Substitutions in a nanobody against a Vibrio ferric siderophore reductase domain protein

The surface this nanobody covers is formed by several helices and their adjoining loops, and it mixes aliphatic and aromatic side chains with polar and charged ones. It belongs to a ferric siderophore reductase C-terminal domain-containing protein from Vibrio. All structures and binding outcomes here are computational predictions, and none comes from an assay.

Target sequence: MQDTFHQQLFSACEQISPYLAGHITQPDENMLRYNHSNEAFFEQLYSSLKTAHPEAGNGYWLTRCWDLATWQPLYIAFISVYGFRTLPDFHEFGQSQMGTFVAGFCFASSSHRHGEITELVPHAAEQLSQLFESYRVQLDEQYRCRPGFVKHLLADAIINCCLKLKAFDPSLSLDDVRNNAAMWLSAFQLPLDQIANIRESNNQEDNGMISYVRKSCCLVYKTTQGTLCEDCPRLKN

Starting nanobody: QLQLVESGGGLVQAGGSMRLSCAASRNIEYNGVGWHRQAPGKQRELVAKIWLLLIDYADSVKGRFTISRDNTKNTVYLQMNSLKVEDTAVYYCAAGEFEDGKTYWGQGTQVTVSS

Co-folded model of the target and the binder:
Amino acid sequence: MQDTFHQQLFSACEQISPYLAGHITQPDENMLRYNHSNEAFFEQLYSSLKTAHPEAGNGYWLTRCWDLATWQPLYIAFISVYGFRTLPDFHEFGQSQMGTFVAGFCFASSSHRHGEITELVPHAAEQLSQLFESYRVQLDEQYRCRPGFVKHLLADAIINCCLKLKAFDPSLSLDDVRNNAAMWLSAFQLPLDQIANIRESNNQEDNGMISYVRKSCCLVYKTTQGTLCEDCPRLKN
Amino acid sequence: QLQLVESGGGLVQAGGSMRLSCAASRNIEYNGVGWHRQAPGKQRELVAKIWLLLIDYADSVKGRFTISRDNTKNTVYLQMNSLKVEDTAVYYCAAGEFEDGKTYWGQGTQVTVSS
């Protein structure tokens, strides 16, 4: 049986993360999606995080909601663009809640666009910017999710996706990672200053490893079992 | 930790063929995998890479080298045809690990092309 692009994409996504499981179906009313009232979704997700980590505070719950809402479309866009020279239609995209996590997704059809990476990145950024701004506005109605709050979180997430490109192309240099980050951040109309935090390790055991220190804090350390993330800005060199 | 072991290197005359193997300690079907080489006194250079539908080659080996994979054996191959003396190098396999963002390298296998 010949696999369609969406079938191949879903297989690649699921191998990268078991939580990144997709299928073609119409998004239902309980899914997080474009051009839909997502207030109930965000309330349910925020409440589940608050119940699971009551000690962590409003900053953590909101940061985590945002990161969970954006991680799947970012990963899917990167995998599809770099692995397939193809981009699915994120206007048809829906995401599921799984406990305190956002996991599982769908596309309503097999609609997609082929192209070169330099052509696809602006299209991906346009669709994802529209999607994420719709999330931000709806979160802001309930939890004060202002543009300045998400700006650095989104830039950090995009840069982290660029770092993960080495799982797709082990020949990437520091300059290659920085150049990809610049392309994506520019396409999202996000500041480029965080690119300077992408650095090559000088640890001889990890020679050639590329790392990143985030501008924004993930706040996981505020949970009972959490510690500082490896790329956390609170970890000084 | 992902481990990679190269094999298949050795001595071959110019114009000959050789097949290198890179055996992985686990499934790497969806990892990016590359072959690199380092000649004496030179910098390590990419030879070929494969990820999903993407296959790419260094200009110096296009048309002569072919990268492929057998996912049932967790193995990536480099078929080298029409070998030249300048192909003499230690050949390394590299794979990107998604979860930790690191590149993992094999120990290398020597390829020597005699005139």

Numbering runs sequentially along each chain, with no antibody scheme. Substitutions are always in the binder, and each variant is compared with its parent, the best design so far.

Do G32R and L54K hurt binding?

Result: Yes, predicted binding is far worse. In the parent, G32 in CDR1 forms a backbone hydrogen bond with target A167, and L54 in CDR2 rests against target R85. The variant has no reliable placement. Arginine may crowd the backbone contact, or lysine may repel R85.

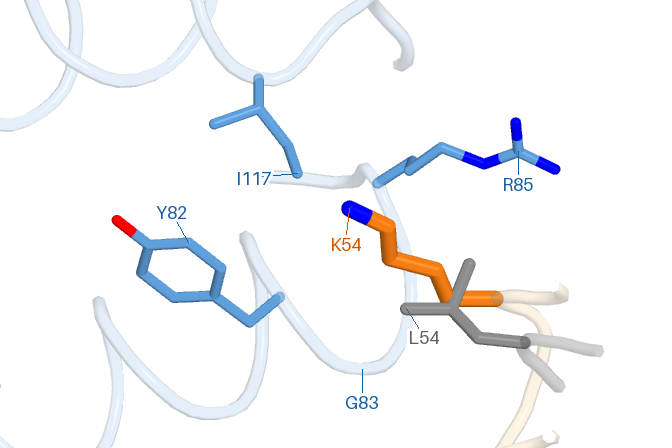
L54K near target Y82, G83 and R85, with the old side chain gray, the new one orange and target residues blue. In every panel, a dashed line is a polar contact in that particular model; the text follows the consensus of the predictions, so the two can differ.

Does the variant with Y30F and G96V gain or lose affinity?

Result: It loses much of its predicted affinity. Binder Y30 lies against target S11, A12 and Q15, while G96 in CDR3 grazes target K166, A167 and P170. No dependable complex emerges, so the lost hydroxyl and the added bulk are only possible causes.

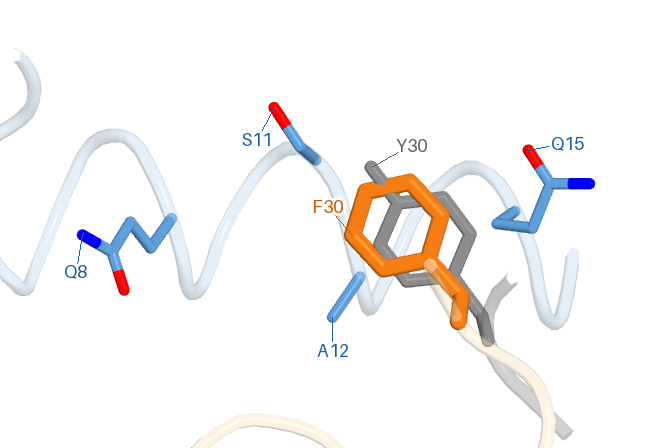
Y30F beside target Q8, S11, A12 and Q15.

After L54Q and F98D, how well does the nanobody bind?

Result: Far better, by prediction, and this variant becomes the parent. Where leucine only leaned on target R85, Q54 hydrogen-bonds to it and to the backbone of target G83. Binder F98 touched target I16, Y75, K164, A167 and F168, whereas D98 keeps only F168. Binder K49 gains a hydrogen bond to target S171, and binder K102 loses its salt bridge to target D206. The new polar contacts plausibly outweigh the lost packing, though neither substitution is isolated.

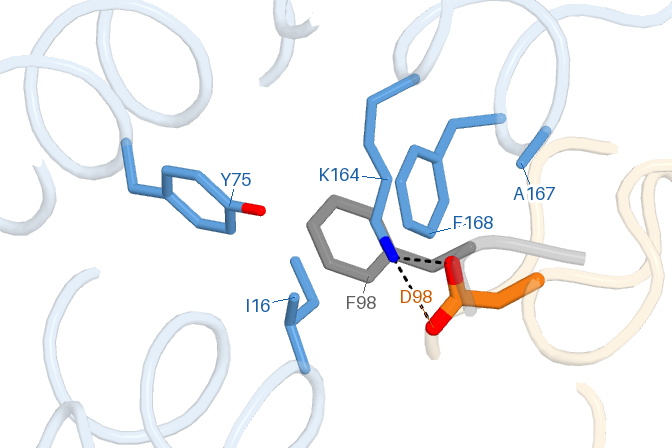
F98D among target I16, Y75, K164, A167 and F168.

Are Y30R and D98N likely to be harmful to binding?

Result: Yes, they are predicted to be very harmful. The parent's Y30 covers target S11, A12 and Q15, and its D98 touches target F168. Flexible, charged arginine may suit that helix less well than a ring, but the variant's position is too uncertain to tell.

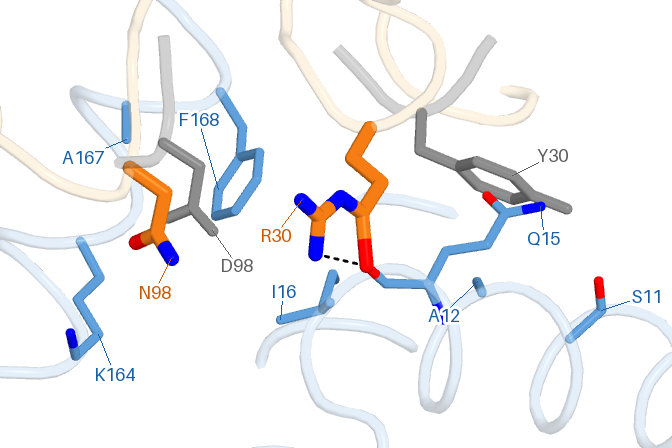
Y30R and D98N with target S11, A12, Q15 and F168.

Are D100V and G101L favourable or unfavourable for binding?

Result: Strongly unfavourable in the model, which finds no convincing bound arrangement. Binder D100 has no lasting contact and G101 only brushes target M209, so contacts explain little. Replacing glycine might restrict the shape of CDR3.

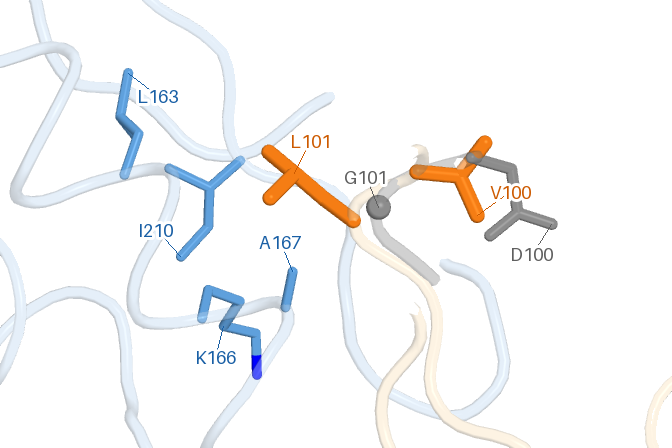
D100V and G101L near target L163, K166, A167 and I210.

Do Y30F and G32S improve complementarity with the target?

Result: No, computed binding worsens sharply, and the new contacts cannot be assigned. The ring beside target S11, A12 and Q15 again loses its hydroxyl, while serine adds a side chain where G32 skims target F168 and P170. Both Y30F variants fare badly, but each also replaces a glycine, so the blame stays open.

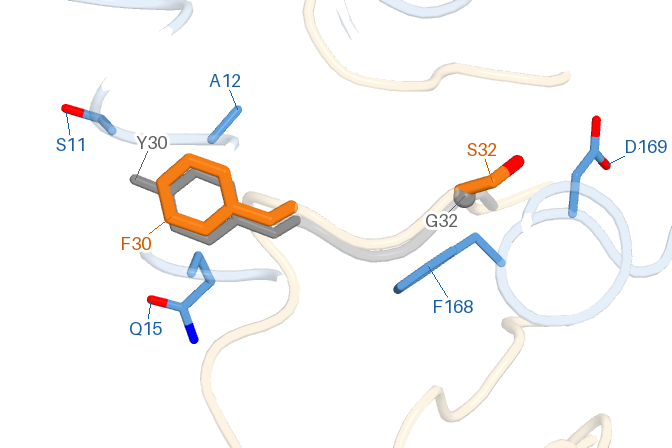
Y30F and G32S with target S11, A12, Q15, F168 and D169.

Do K49Y and D98Y hurt binding?

Result: Yes, they are expected to hurt it badly. Binder K49 makes a salt bridge with target D169 and a hydrogen bond to target S171, while binder D98 meets target F168. The variant has no trustworthy pose. Tyrosine cannot preserve the charge pair, and at 98 it may bring a hydroxyl into nonpolar surroundings.

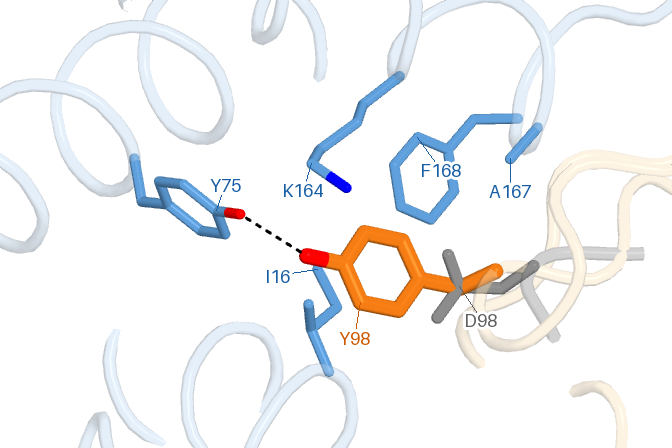
D98Y among target I16, Y75, K164, A167 and F168.

Is affinity gained or lost with L52I and G96T?

Result: Predicted affinity falls steeply. The parent's L52 nestles against target A12, G83 and F84, and its G96 lightly touches target A167 and P170. Both replacements branch next to the backbone and may fit poorly, though there is no reliable complex to confirm it.

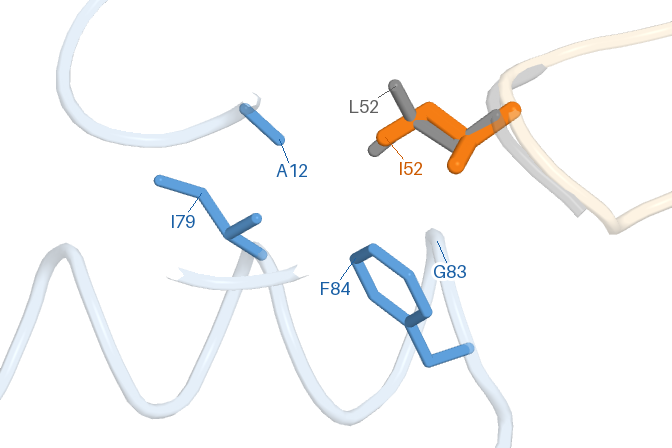
L52I beside target A12, I79, G83 and F84.

After G101M and K102M, how well does the nanobody bind?

Result: It is predicted to bind far less well, with no settled position. Binder G101 just reaches target M209, and K102 has no steady partner in this parent. Lost contacts do not explain the drop, which may again reflect a loop that needs glycine.

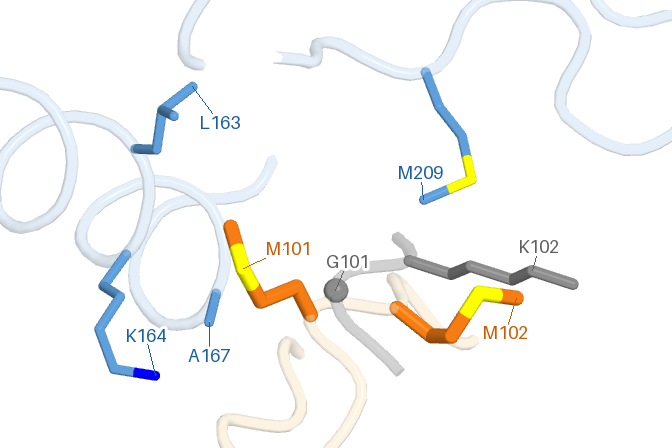
G101M and K102M near target L163, K164, A167 and M209.

Are L53E and D98F likely to harm binding?

Result: Yes, the predicted harm is large. Like leucine, E53 touches target F84 and forms a backbone hydrogen bond with target G83. Binder F98 extends its reach from target F168 alone to I16, Y75, K164 and A167 as well. The contacts do not account for the loss, but holding a carboxylate against the nonpolar F84 ring may be costly.

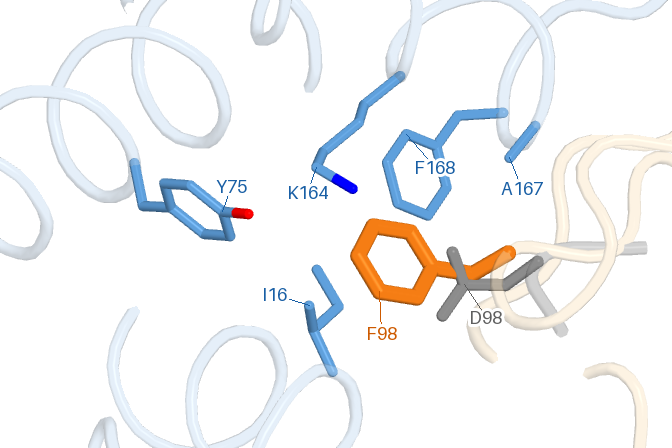
D98F among target I16, Y75, K164, A167 and F168.

Are L53V and D98F favourable or unfavourable for binding?

Result: Favourable in the model, and this variant becomes the parent. V53 keeps leucine's contacts with target G83 and F84. F98 adds target I16, Y75, F78, K164 and L165 to the F168 contact, and binder E99 gains a backbone hydrogen bond to target K164. Binder K49 loses its hydrogen bond to target S171.

This variant differs from the preceding one only at 53, so valine is clearly preferred to glutamate there, probably because it is nonpolar. With F98 back, it differs from the start only by L53V and L54Q, so that pair helps together.

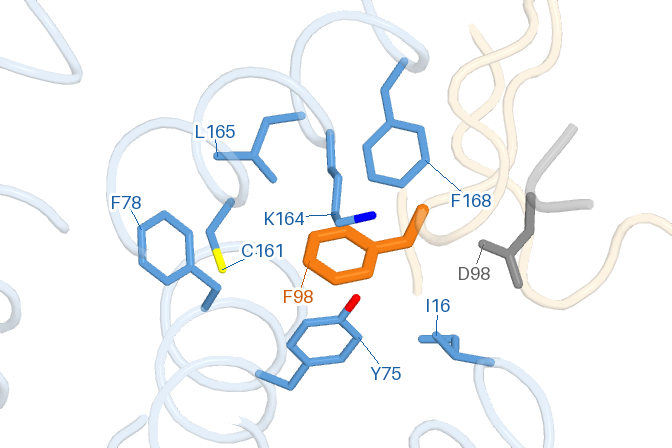
D98F among target I16, Y75, F78, L165 and F168, with the old binder laid onto the new pose.

Do K49A and F98V improve complementarity at the interface?

Result: No, modelled binding is much worse, and no credible complex forms. Alanine cannot make the salt bridge to target D169, and valine is probably too short to span the target pocket between I16, F78 and F168. Either or both could be responsible.

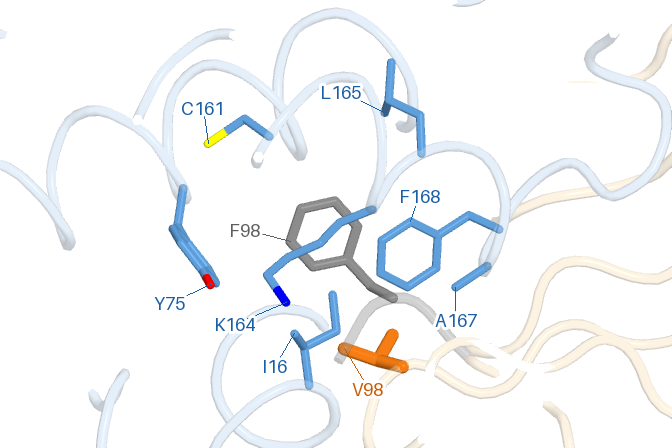
F98V among target I16, Y75, K164, L165 and F168.

Do L52D and D56L hurt binding?

Result: Yes, a severe loss is predicted, with the pose left uncertain. Aspartate puts a charge where L52 sits against target A12, G83 and F84, while leucine removes the charge that pairs D56 with target R85. Each seems to mismatch its partners.

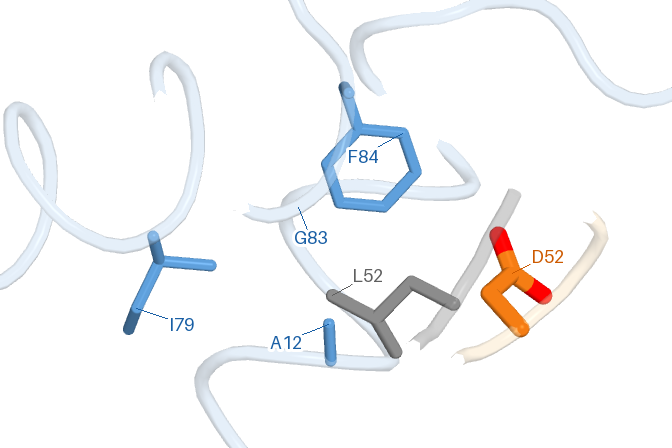
L52D beside target A12, I79, G83 and F84.

Does the variant with G96D and G101I gain or lose affinity?

Result: It loses a great deal of predicted affinity and cannot be placed with confidence. Both glycines lightly touch target A167, and G96 also grazes target F168. Larger residues may crowd this spot or distort CDR3, consistent with the other replacements at these positions.

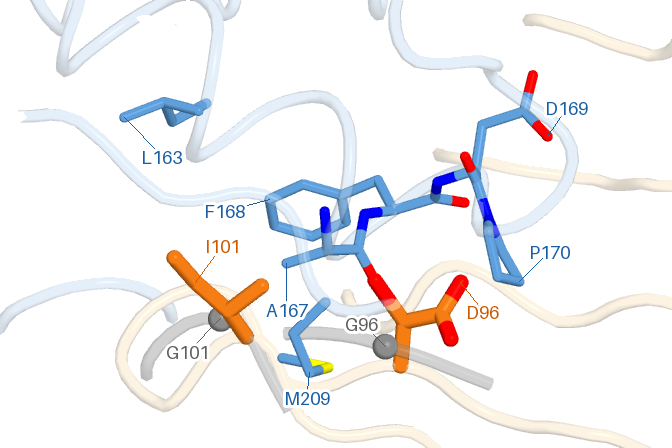
G96D and G101I near target A167, F168, P170 and M209.

After N31L and D100T, how well does the nanobody bind?

Result: It is expected to bind better, and this variant becomes the parent. Neither position holds a steady target contact before or after, so contacts do not explain the gain. An indirect effect on loop shape or charge is possible.

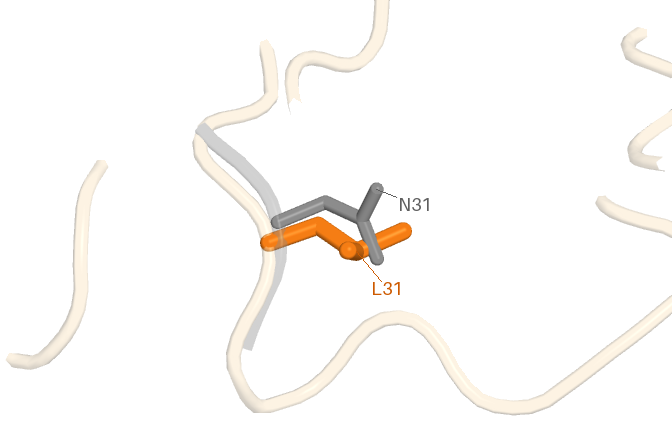
N31L, with no target residue close enough to be drawn.

Are E97D and F98H likely to be harmful to binding?

Result: Yes, predicted binding is worse. Where E97 only brushed the target, D97 forms a backbone hydrogen bond with target A167. However, H98 keeps only target I16 and F168, losing Y75, F78, I79, K164 and L165. Binder E99 and T103 also lose hydrogen bonds to target K164 and A167, respectively. The smaller, more polar ring may fill the pocket less well.

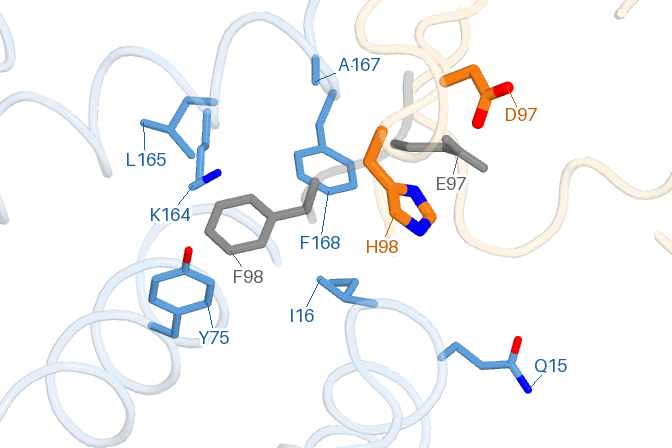
E97D and F98H with target I16, Y75, K164, A167 and F168.

Are K49G and F98I favourable or unfavourable for binding?

Result: Strongly unfavourable by prediction, with no well-defined pose. In this parent K49 only skims target F168 and D169, so a lost salt bridge is an unlikely explanation. Glycine may loosen the binder's strand, and isoleucine may not reproduce the broad pocket contact of F98.

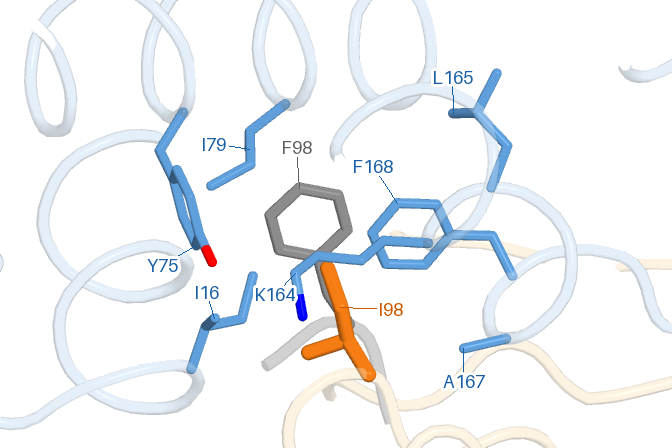
F98I among target I16, Y75, I79, L165 and F168.

The best design overall carries N31L, L53V, L54Q and D100T. It is predicted to bind far better than the start, with a confidently modelled interface.

Final nanobody: QLQLVESGGGLVQAGGSMRLSCAASRNIEYLGVGWHRQAPGKQRELVAKIWLVQIDYADSVKGRFTISRDNTKNTVYLQMNSLKVEDTAVYYCAAGEFETGKTYWGQGTQVTVSS

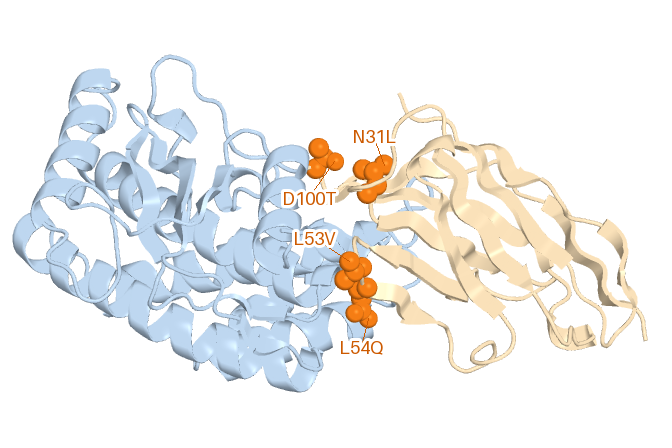
The final complex, with the target pale blue, the binder pale orange and side chains that differ from the start as orange spheres.

Against this target, the predictions favour a CDR2 that is nonpolar at 51 to 53 and polar at 54. Binder W51 covers target I79, Y82, G83 and F168, binder L52 and V53 meet target F84, and neutral Q54 lies along target R85. The backbones of 53 and 54 both hydrogen-bond to target G83. In CDR3, the best design has phenylalanine at 98 in the target pocket of I16, Y75, F78, I79, L165 and F168, although aspartate is tolerated alongside Q54. Around this core, binder Y30 lies on target A12 and Q15, binder E99 and T103 supply hydrogen bonds, and framework L46 and W105 meet target D169 and P170.

The predictions disfavour glutamate at binder position 53 most clearly. On the weaker evidence of paired substitutions, they also favour avoiding charge at 52 and 54, avoiding valine, isoleucine, histidine, asparagine or tyrosine at 98, and keeping binder Y30, K49, D56 and the glycines at 32, 96 and 101.